Engineer: Which surface of the target does the binder cover?

Analyst: The antibody Fv covers a short helix carrying acidic side chains, the loop after it, and a neighbouring loop. The target is a ComEA family DNA-binding protein from Chromohalobacter, possibly just one domain of it.

Engineer: Here is the target sequence: MSVVESTGSKSAGSECVNINKATLKRLDELPHIGPARAEAVINARPYQGVEGLTRVSGIGPSRLEDIKASGMVCSL

And the starting design: VH: EVQLVESGPALVKPTQTLTLTCSFSGFSMNSPRTLVSWIRQPPGKALEWLALINLGEKPDYITYSSSLKTRLTISKDTSKSQVVLTMTNMDPVDTATYYCARTTVGKSIRDYYFDLWGRGTLVTVSS VL: QPVLTQPPSASGTPGQRVTISCSGSSSNIGSNGVSWYQQVPGTAPKLLIYGNSNRPSGVPDRFSGSKSATSASLAISGLQSEDEADYYCAARAGSGSNPLVFGGGTKLTVL

In silico complex, binder last:
């Protein structure tokens, strides 16, 4: 189990979230993704597209739609 | 100041295509969890949601009212901070005030909510 | 019939508490967040409540929202004359339809 440490106050809105590389804190900012689910996202890497997030428990088609609608996730 | 402003024709003849533009300022195209919706309201009647498009990076996320989707097209121009709605084959029953609204995706609760509205533009469809 | 049903009218006197209902189903209101909008005649709607019970900045705390498995309620305490307006609920629609639907609206009269 690894801990990713965030330094200082960074602007969160300037870059899209790369679901294959983003920190746990960045993933936690996505709709319907809290700390536990962000850890599960990391554990299920790699992803070939945002659709792969449905492998994570609690992310079904409805919550995936909200994640897509957020405009926060990078194209892969 | 943060705002949205609708523009387009006040008068459209039956069968014509309506094009409406939503110009917005004071918030970023990369604002997280942010979209723009179009909503209409016939005189004296209820609000009706029409379409939405996300403001973030590609790919575009677009959804239309199921009953009207064959007549609607929504697009965005990030360089102009604009969202455009096109509605084909206008009919007198489409006479309404058309609003654009900033739409936010809920973080923990599954909702879309309209936290900022334009003043609306009345479109009359008459021969 | 609209997917979300509101009484067409409601009334109260200054100082009273009034509630406006929004009846739906487990697939819309039960599974999704509810928002409420105030529309003063001749003006655009304004957000009052989102996520069932949250007030945006600038909305007085006398406005509150709640929901159950199939319905939502907007409560206005300490009713004031400027609260005379139309009120709309909204929620994500159930499966296979529009992502959003509005209730039919309630005209609130302050006597």
């Amino acid at each position: 189990m690894s801990v990713v440490e965030s330094t200082g106050s960074k602007s969160a809105g300037s870059e899209c979230v790369n679901i294959n590389k983003a920190t746990l804190k960045r993933l936690d900012e996505l709709p319907h993704i809290g700390p536990a689910r962000a850890e599960a996202v990391i554990n299920a890497r790699p992803y070939q597209g945002v659709e792969g997030l449905t492998r994570v428990s609690g992310i079904g088609p409805s919550r995936l739609e909200d994640i897509k609608a957020s405009g926060m996730v990078c194209s892969l | 100041e943060v705002q949205l402003v609708e523009s387009g024709p006040a008068l459209v003849k039956p069968t014509q295509t309506l094009t409406l533009t939503c110009s917005f300022s004071g918030f970023s195209m990369n604002s997280p969890r942010t979209l723009v919706s179009w909503i209409r309201q016939p005189p004296g009647k209820a609000l009706e949601w029409l379409a939405l498009i996300n403001l973030g990076e590609k790919p575009d996320y677009i959804t239309y009212s199921s009953s009207l989707k064959t007549r609607l097209t929504i697009s965005k121009d990030t360089s102009k901070s604009q969202v455009v709605l096109t509605m084909t084959n206008m009919d007198p029953v489409d006479t309404a005030t058309y609003y654009c609204a900033r739409t936010t995706v809920g973080k923990s609760i599954r909702d879309y909510y309209f936290d900022l509205w334009g003043r609306g533009t009345l479109v009359t469809v008459s021969s | 019939q609209p997917v979300l049903t509101q009484p067409p009218s409601a009334s109260g006197t200054p100082g009273q508490r009034v509630t406006i209902s929004c009846s739906g189903s487990s697939s819309n209101i039960g599974s999704n967040g509810v928002s409420w909008y105030q529309q003063v005649p001749g003006t655009a709607p304004k957000l009052l409540i989102y996520g069932n019970s949250n007030r945006p900045s600038g909305v007085p705390d006398r406005f509150s929202g709640s929901k159950s498995a199939t319905s939502a309620s907007l409560a206005i305490s300490g009713l004031q004359s400027e609260d005379e307006a139309d009120y709309y609920c909204a929620a994500r629609a159930g499966s296979g339809s529009n992502p959003l639907v509005f209730g039919g609206g309630t005209k609130l009269t302050v006597l």

How should I read the results?

Analyst: All structures and binding effects here come from prediction rather than measurement. Numbering is sequential along each chain. HC and LC mark the binder's heavy and light chains, and residues without either label belong to the target.

Engineer: The first round changes HC tyrosine 112 to arginine, in CDR-H3. What happens?

Analyst: Predicted affinity decreases sharply, so the starting design remains the running best. The tyrosine rests against Ala69 on the target helix, whereas the arginine variant has no reliable pose. A positive charge might seem suited to nearby Glu65 and Asp66, but it apparently cannot replace a flat ring.

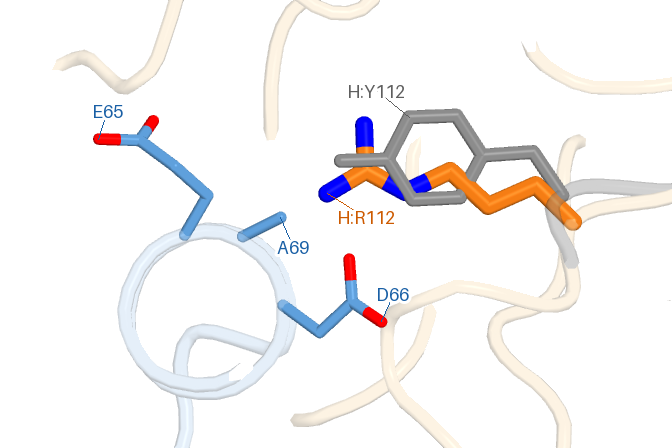
HC tyrosine 112 to arginine near Glu65, Asp66 and Ala69, with the old side chain gray, the new one orange and target residues blue. Dashes in these pictures mark polar contacts in a single prediction; a bond that most other predictions lack is treated as absent in the text.

Engineer: What about LC arginine 92 to leucine, in CDR-L3?

Analyst: The predicted effect is positive, and this becomes the running best. The arginine's salt bridge with Asp66 disappears, and the leucine makes no lasting contact. However, HC Tyr112 gains a hydrogen bond to Asp66, HC Arg110 packs against that same residue, and HC Leu35 meets Ala69. Removing one of two arginines sharing Asp66 may let the heavy chain settle closer.

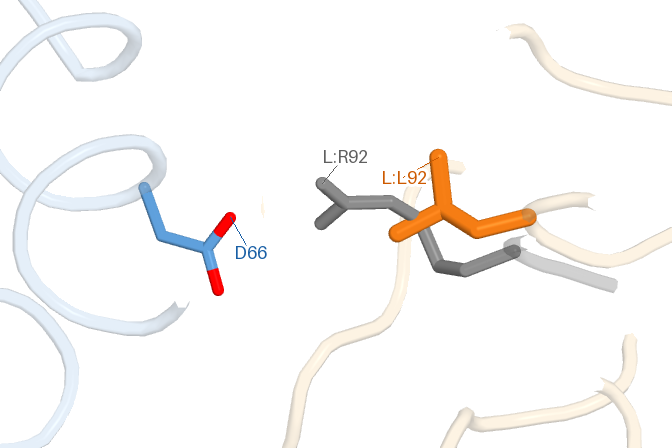
LC arginine 92 to leucine, shown with Asp66.

Engineer: With LC Leu92 in place, how does HC tyrosine 112 to leucine fare?

Analyst: It is predicted to destabilize the complex severely and is dropped. The tyrosine now lies against Asp66 and Ala69 and hydrogen-bonds to Asp66; with leucine, no dependable pose emerges. Since arginine also fares badly, this position seems to need the ring, perhaps with its hydroxyl, more than charge or hydrophobicity alone.

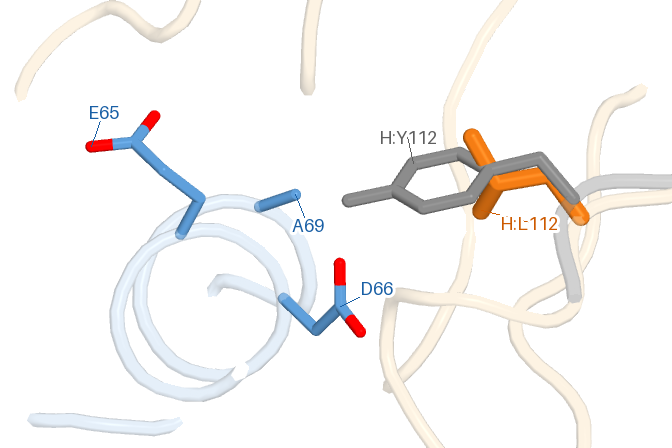
HC tyrosine 112 to leucine beside Glu65, Asp66 and Ala69.

Engineer: And HC arginine 110 to proline, also in CDR-H3?

Analyst: The predicted effect is strongly negative, so the arginine stays. It forms a salt bridge with Asp66, hydrogen-bonds to the Ser62 backbone and leans on both residues. The proline variant cannot be placed with confidence. Proline offers neither charge nor hydrogen-bond donors, and it may also distort the loop.

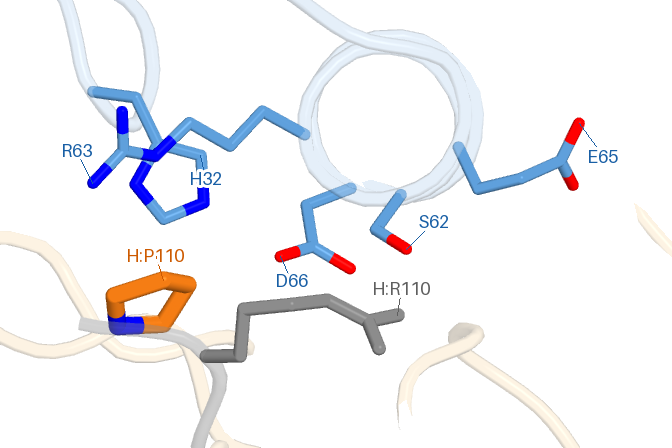
HC arginine 110 to proline near Ser62, Glu65 and Asp66.

Engineer: What comes of HC tyrosine 61 to aspartate, in CDR-H2?

Analyst: A large decrease in predicted affinity, and the change is discarded. This tyrosine hydrogen-bonds to Glu65 and covers Lys68 and Ala69. The aspartate variant has no trustworthy pose, plausibly because it gives up that broad surface and brings a negative charge toward Glu65.

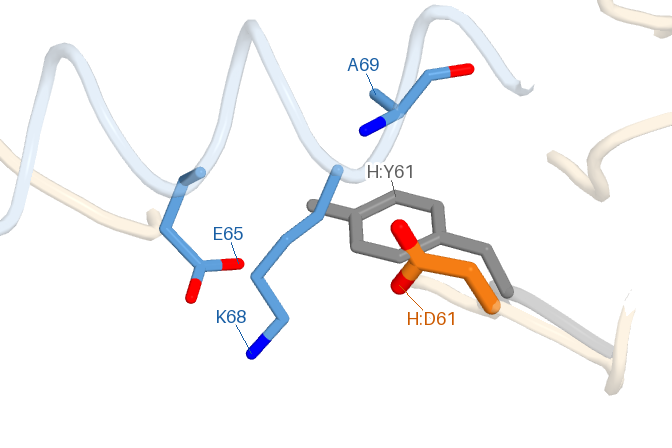
HC tyrosine 61 to aspartate with Glu65, Lys68 and Ala69.

Engineer: Suppose HC asparagine 30 to serine, in CDR-H1, comes together with HC arginine 110 to proline?

Analyst: The pair is predicted to destabilize the complex greatly, and neither is kept. In the running best, HC Asn30 touches Gly13 while HC Arg110 holds Ser62 and Asp66; the variant has no convincing pose. Proline alone already does comparable damage, so this says little about the serine.

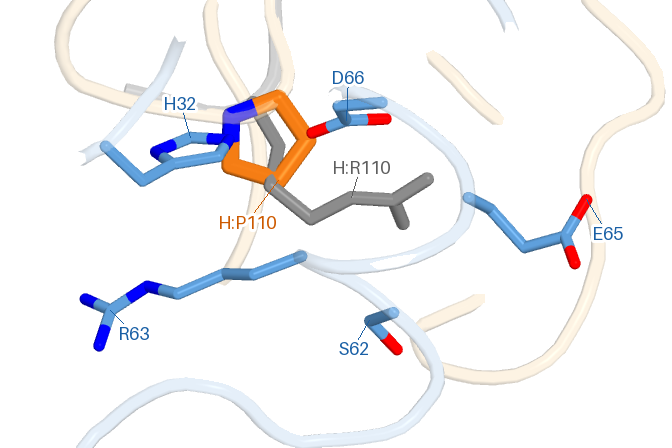
HC arginine 110 to proline beside Ser62, Arg63 and Asp66.

Engineer: How about HC isoleucine 109 to valine, in CDR-H3?

Analyst: Predicted affinity is essentially unchanged, and the isoleucine stays. Both side chains only graze His32, so the lost methyl group probably contributes little. A new hydrogen bond from the HC Ser108 backbone to His32 brings no evident benefit.

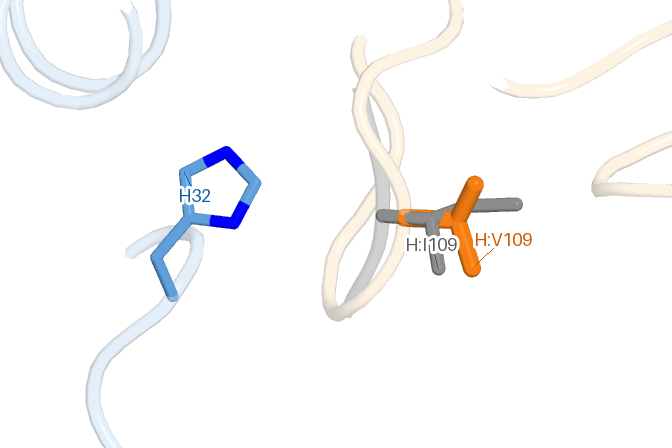
HC isoleucine 109 to valine next to His32.

Engineer: Back in CDR-H1, what does HC leucine 35 to phenylalanine do?

Analyst: Its predicted effect is heavily negative, so leucine is retained. Leucine sits against Ala69, and the phenylalanine variant finds no reliable pose. Both are hydrophobic, which points to shape: a rigid ring may not fit so close to the helix.

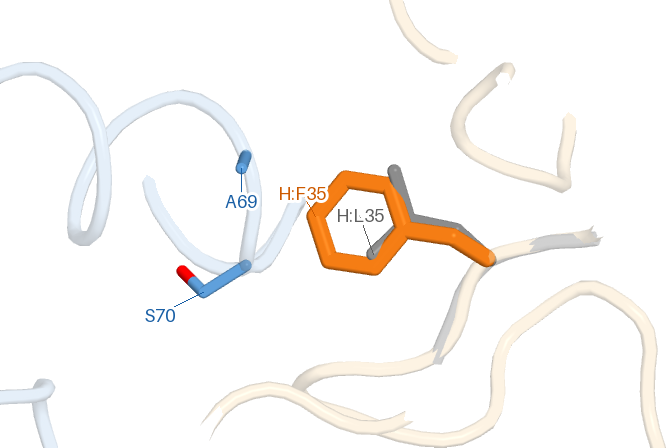
HC leucine 35 to phenylalanine facing Ala69 and Ser70.

Engineer: And HC lysine 58 to glutamine, in CDR-H2?

Analyst: Predicted affinity increases, giving a new running best. Glutamine keeps the packing against Gly71 but loses the lysine's hydrogen bond to that backbone. Meanwhile HC Val105 trades Ala69 for Ser70, and the LC Ser95 backbone gains a hydrogen bond to Ser62. The local contacts do not explain the gain, which may come from this wider adjustment.

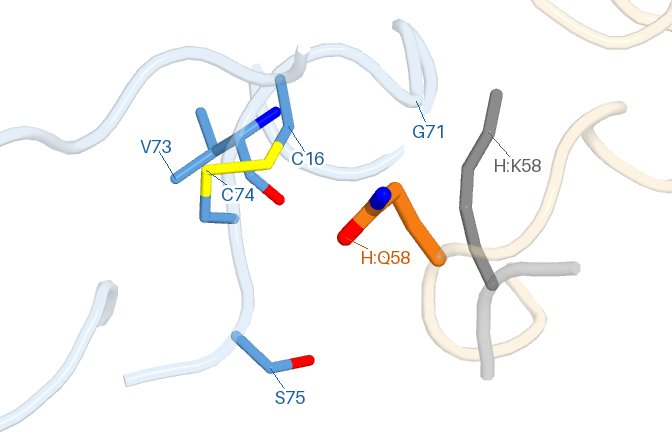
HC lysine 58 to glutamine near Gly71, Val73 and Ser75.

Engineer: Next door, what follows from HC glutamate 57 to serine?

Analyst: The predicted effect is neutral, and the change is not carried forward. Glutamate has no steady partner, whereas serine hydrogen-bonds to the backbones of Gly71 and Val73, including a backbone-to-backbone bond with Gly71. HC Asn54 also gains contacts with the Lys68 backbone and Ala69. New hydrogen bonds replace bonds to water, which may be why they add so little.

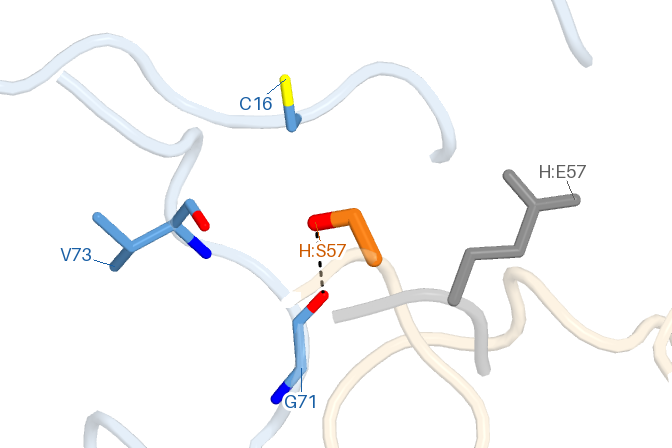
HC glutamate 57 to serine with Cys16, Gly71 and Val73.

Engineer: What about LC glycine 94 to serine, in CDR-L3?

Analyst: Predicted affinity hardly moves, so glycine remains. Neither residue makes sustained contact with the target, leaving the added hydroxyl without a partner there.

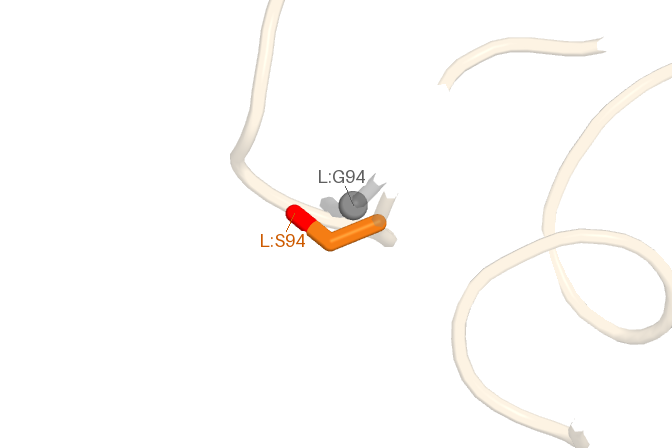
LC glycine 94 to serine, with no target residue close enough to draw.

Engineer: How does HC arginine 110 to proline behave now that HC Gln58 is present?

Analyst: Again it is predicted to destabilize the complex markedly, and it is set aside. The arginine still holds Asp66 and the Ser62 backbone, and the proline variant again lacks a credible pose. The CDR-H2 change evidently does not compensate.

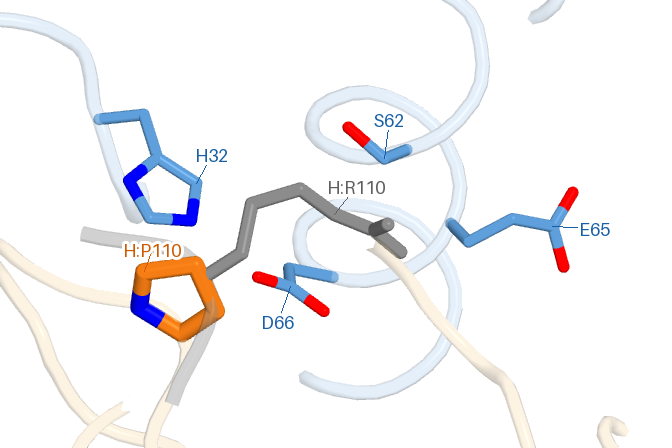
HC arginine 110 to proline near His32, Ser62 and Asp66.

Engineer: What if HC glutamate 57 to serine is combined with HC glutamine 58 to lysine?

Analyst: Together they are predicted to stabilize the complex, and both enter the running best. HC Ser57 pairs backbone to backbone with Gly71, while position 58 exchanges its Gly71 packing for a backbone hydrogen bond to Ser75. HC Asn54 again hydrogen-bonds to the Lys68 backbone and meets Ala69.

Serine is neutral beside glutamine, and lysine trails glutamine beside glutamate, so the benefit appears to depend on the pairing. Perhaps it seats CDR-H2 better along the target loop.

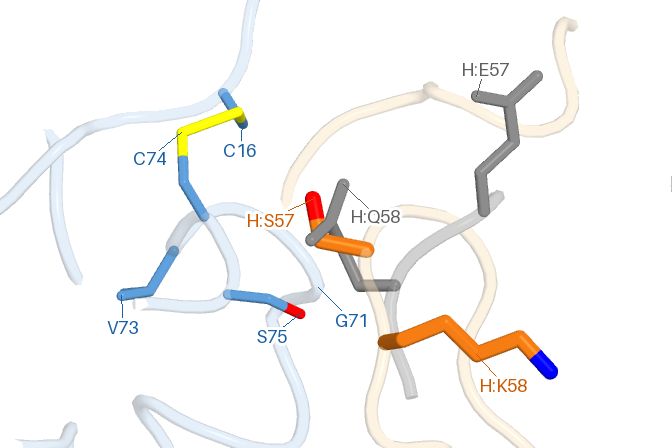
HC glutamate 57 to serine and HC glutamine 58 to lysine beside Gly71, Val73 and Ser75.

Engineer: In the same loop, how does HC asparagine 54 to histidine turn out?

Analyst: Predicted affinity decreases steeply, so asparagine stays. Its hydrogen bond to the Lys68 backbone and its packing on Ala69 give way to glancing contacts with Ala69 and Ser70. The binder shifts, separating HC Ser57 from its Gly71 bond and HC Val105 from Ser70. The ring is probably too bulky for the small amide's place.

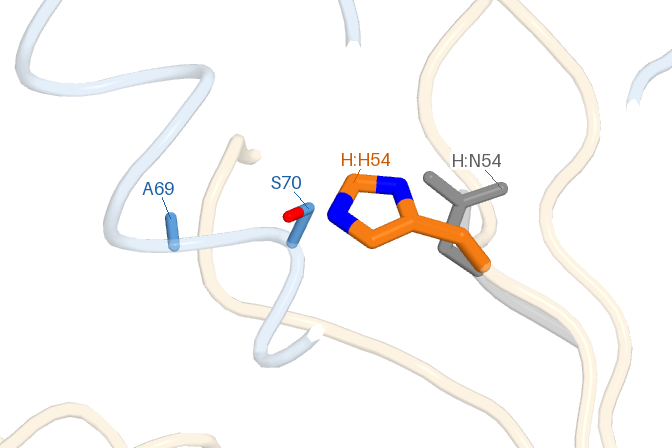
HC asparagine 54 to histidine with Ala69 and Ser70.

Engineer: And two CDR-H1 changes together, HC serine 28 to alanine and HC serine 31 to glutamate?

Analyst: There is no appreciable predicted effect, and neither is adopted. Both serines brush Gly13, and HC Ser31 also skims Ser70. Afterward, only the glutamate's faint contact with Ser70 remains. These look like rim positions with little to lose.

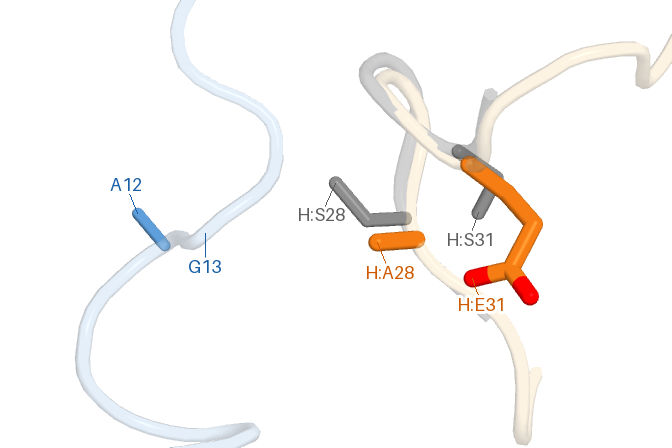
HC serine 28 to alanine and HC serine 31 to glutamate near Ala12 and Gly13.

Engineer: What happens with HC asparagine 54 to lysine?

Analyst: The predicted effect is severely negative, and the running best stands. Where asparagine fits against Ala69 and the Lys68 backbone, lysine yields no dependable pose. It can donate hydrogen bonds but is long and charged. Taken with histidine, this suggests a tight site suited to a compact polar group.

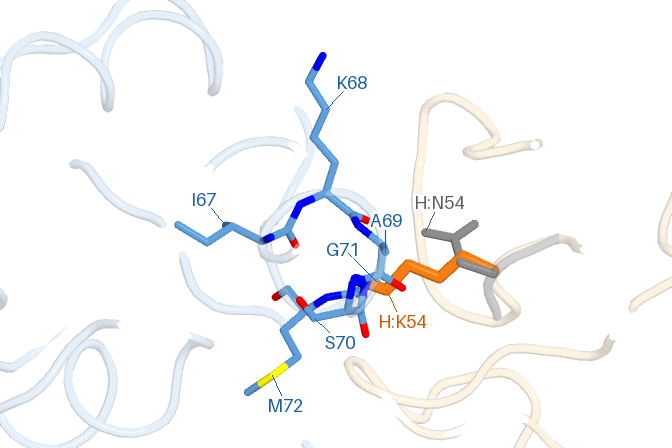
HC asparagine 54 to lysine among Lys68, Ala69, Ser70 and Gly71.

Engineer: How about HC serine 108 to aspartate, in CDR-H3?

Analyst: Predicted affinity stays about level, and serine is kept. Either residue has only marginal contact with His32, so the added charge probably faces mostly water.

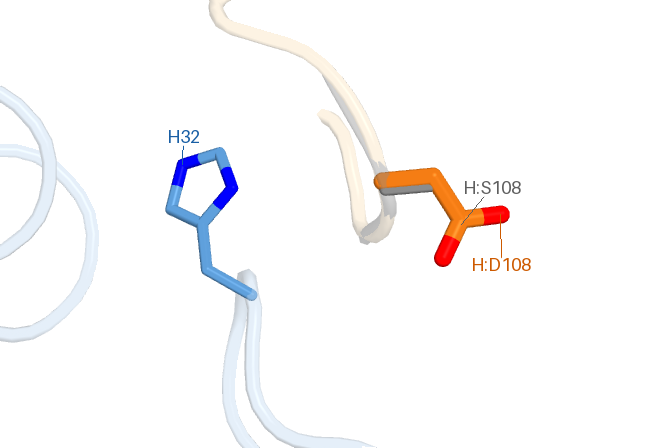
HC serine 108 to aspartate beside His32.

Engineer: And HC arginine 110 to glutamine?

Analyst: It is predicted to destabilize the complex substantially and is left out. The Asp66 salt bridge and Ser62 contacts vanish, and the binder takes a different pose with glutamine against Lys21. Glutamine lacks proline's backbone constraint yet also fares badly, so arginine's charge and reach probably matter in themselves.

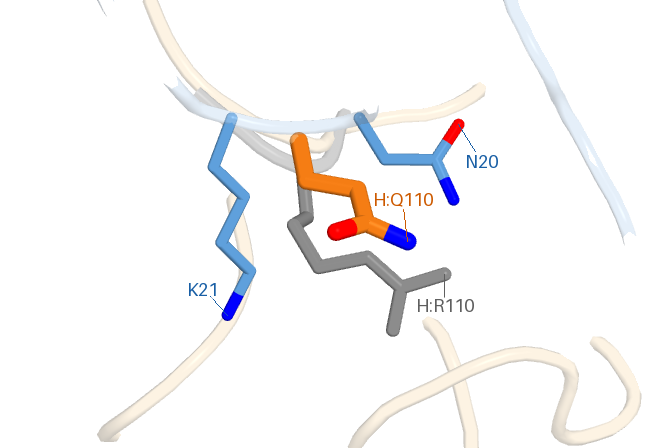
HC arginine 110 to glutamine, shown with Asn20 and Lys21.

Engineer: Which design comes out best overall?

Analyst: The one carrying LC arginine 92 to leucine and HC glutamate 57 to serine, with HC Lys58 restored. Its predicted affinity increases greatly over the start, and its interface is modelled with confidence.

Its sequence is: VH: EVQLVESGPALVKPTQTLTLTCSFSGFSMNSPRTLVSWIRQPPGKALEWLALINLGSKPDYITYSSSLKTRLTISKDTSKSQVVLTMTNMDPVDTATYYCARTTVGKSIRDYYFDLWGRGTLVTVSS VL: QPVLTQPPSASGTPGQRVTISCSGSSSNIGSNGVSWYQQVPGTAPKLLIYGNSNRPSGVPDRFSGSKSATSASLAISGLQSEDEADYYCAALAGSGSNPLVFGGGTKLTVL

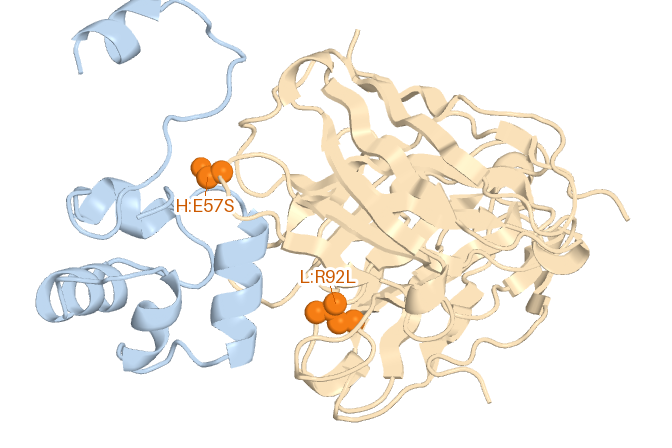
The whole final complex, with the target pale blue, the binder pale orange and side chains that differ from the start as orange spheres.

Engineer: So what does this target want from a binder?

Analyst: The predictions favor a close fit along the helix from Ser62 to Ser70. Asp66 takes a long, positive side chain at HC Arg110 and a hydroxyl-bearing ring at HC Tyr112, while a second such ring, HC Tyr61, engages Glu65. Around Ala69, they favor aliphatic HC Leu35 and small, polar HC Asn54.

Beyond the helix, HC Ser57 paired with HC Lys58 suits the loop from Gly71 to Ser75. HC Lys107 hydrogen-bonds to the backbones of Asp28, Leu30, His32 and Ile33, and HC Arg33 to that of Ser70, though neither position is varied here.

The predictions disfavor replacing either tyrosine, removing the charge at HC 110, adding bulk at HC 35 or 54, and crowding Asp66 with a second arginine at LC 92, where they prefer leucine.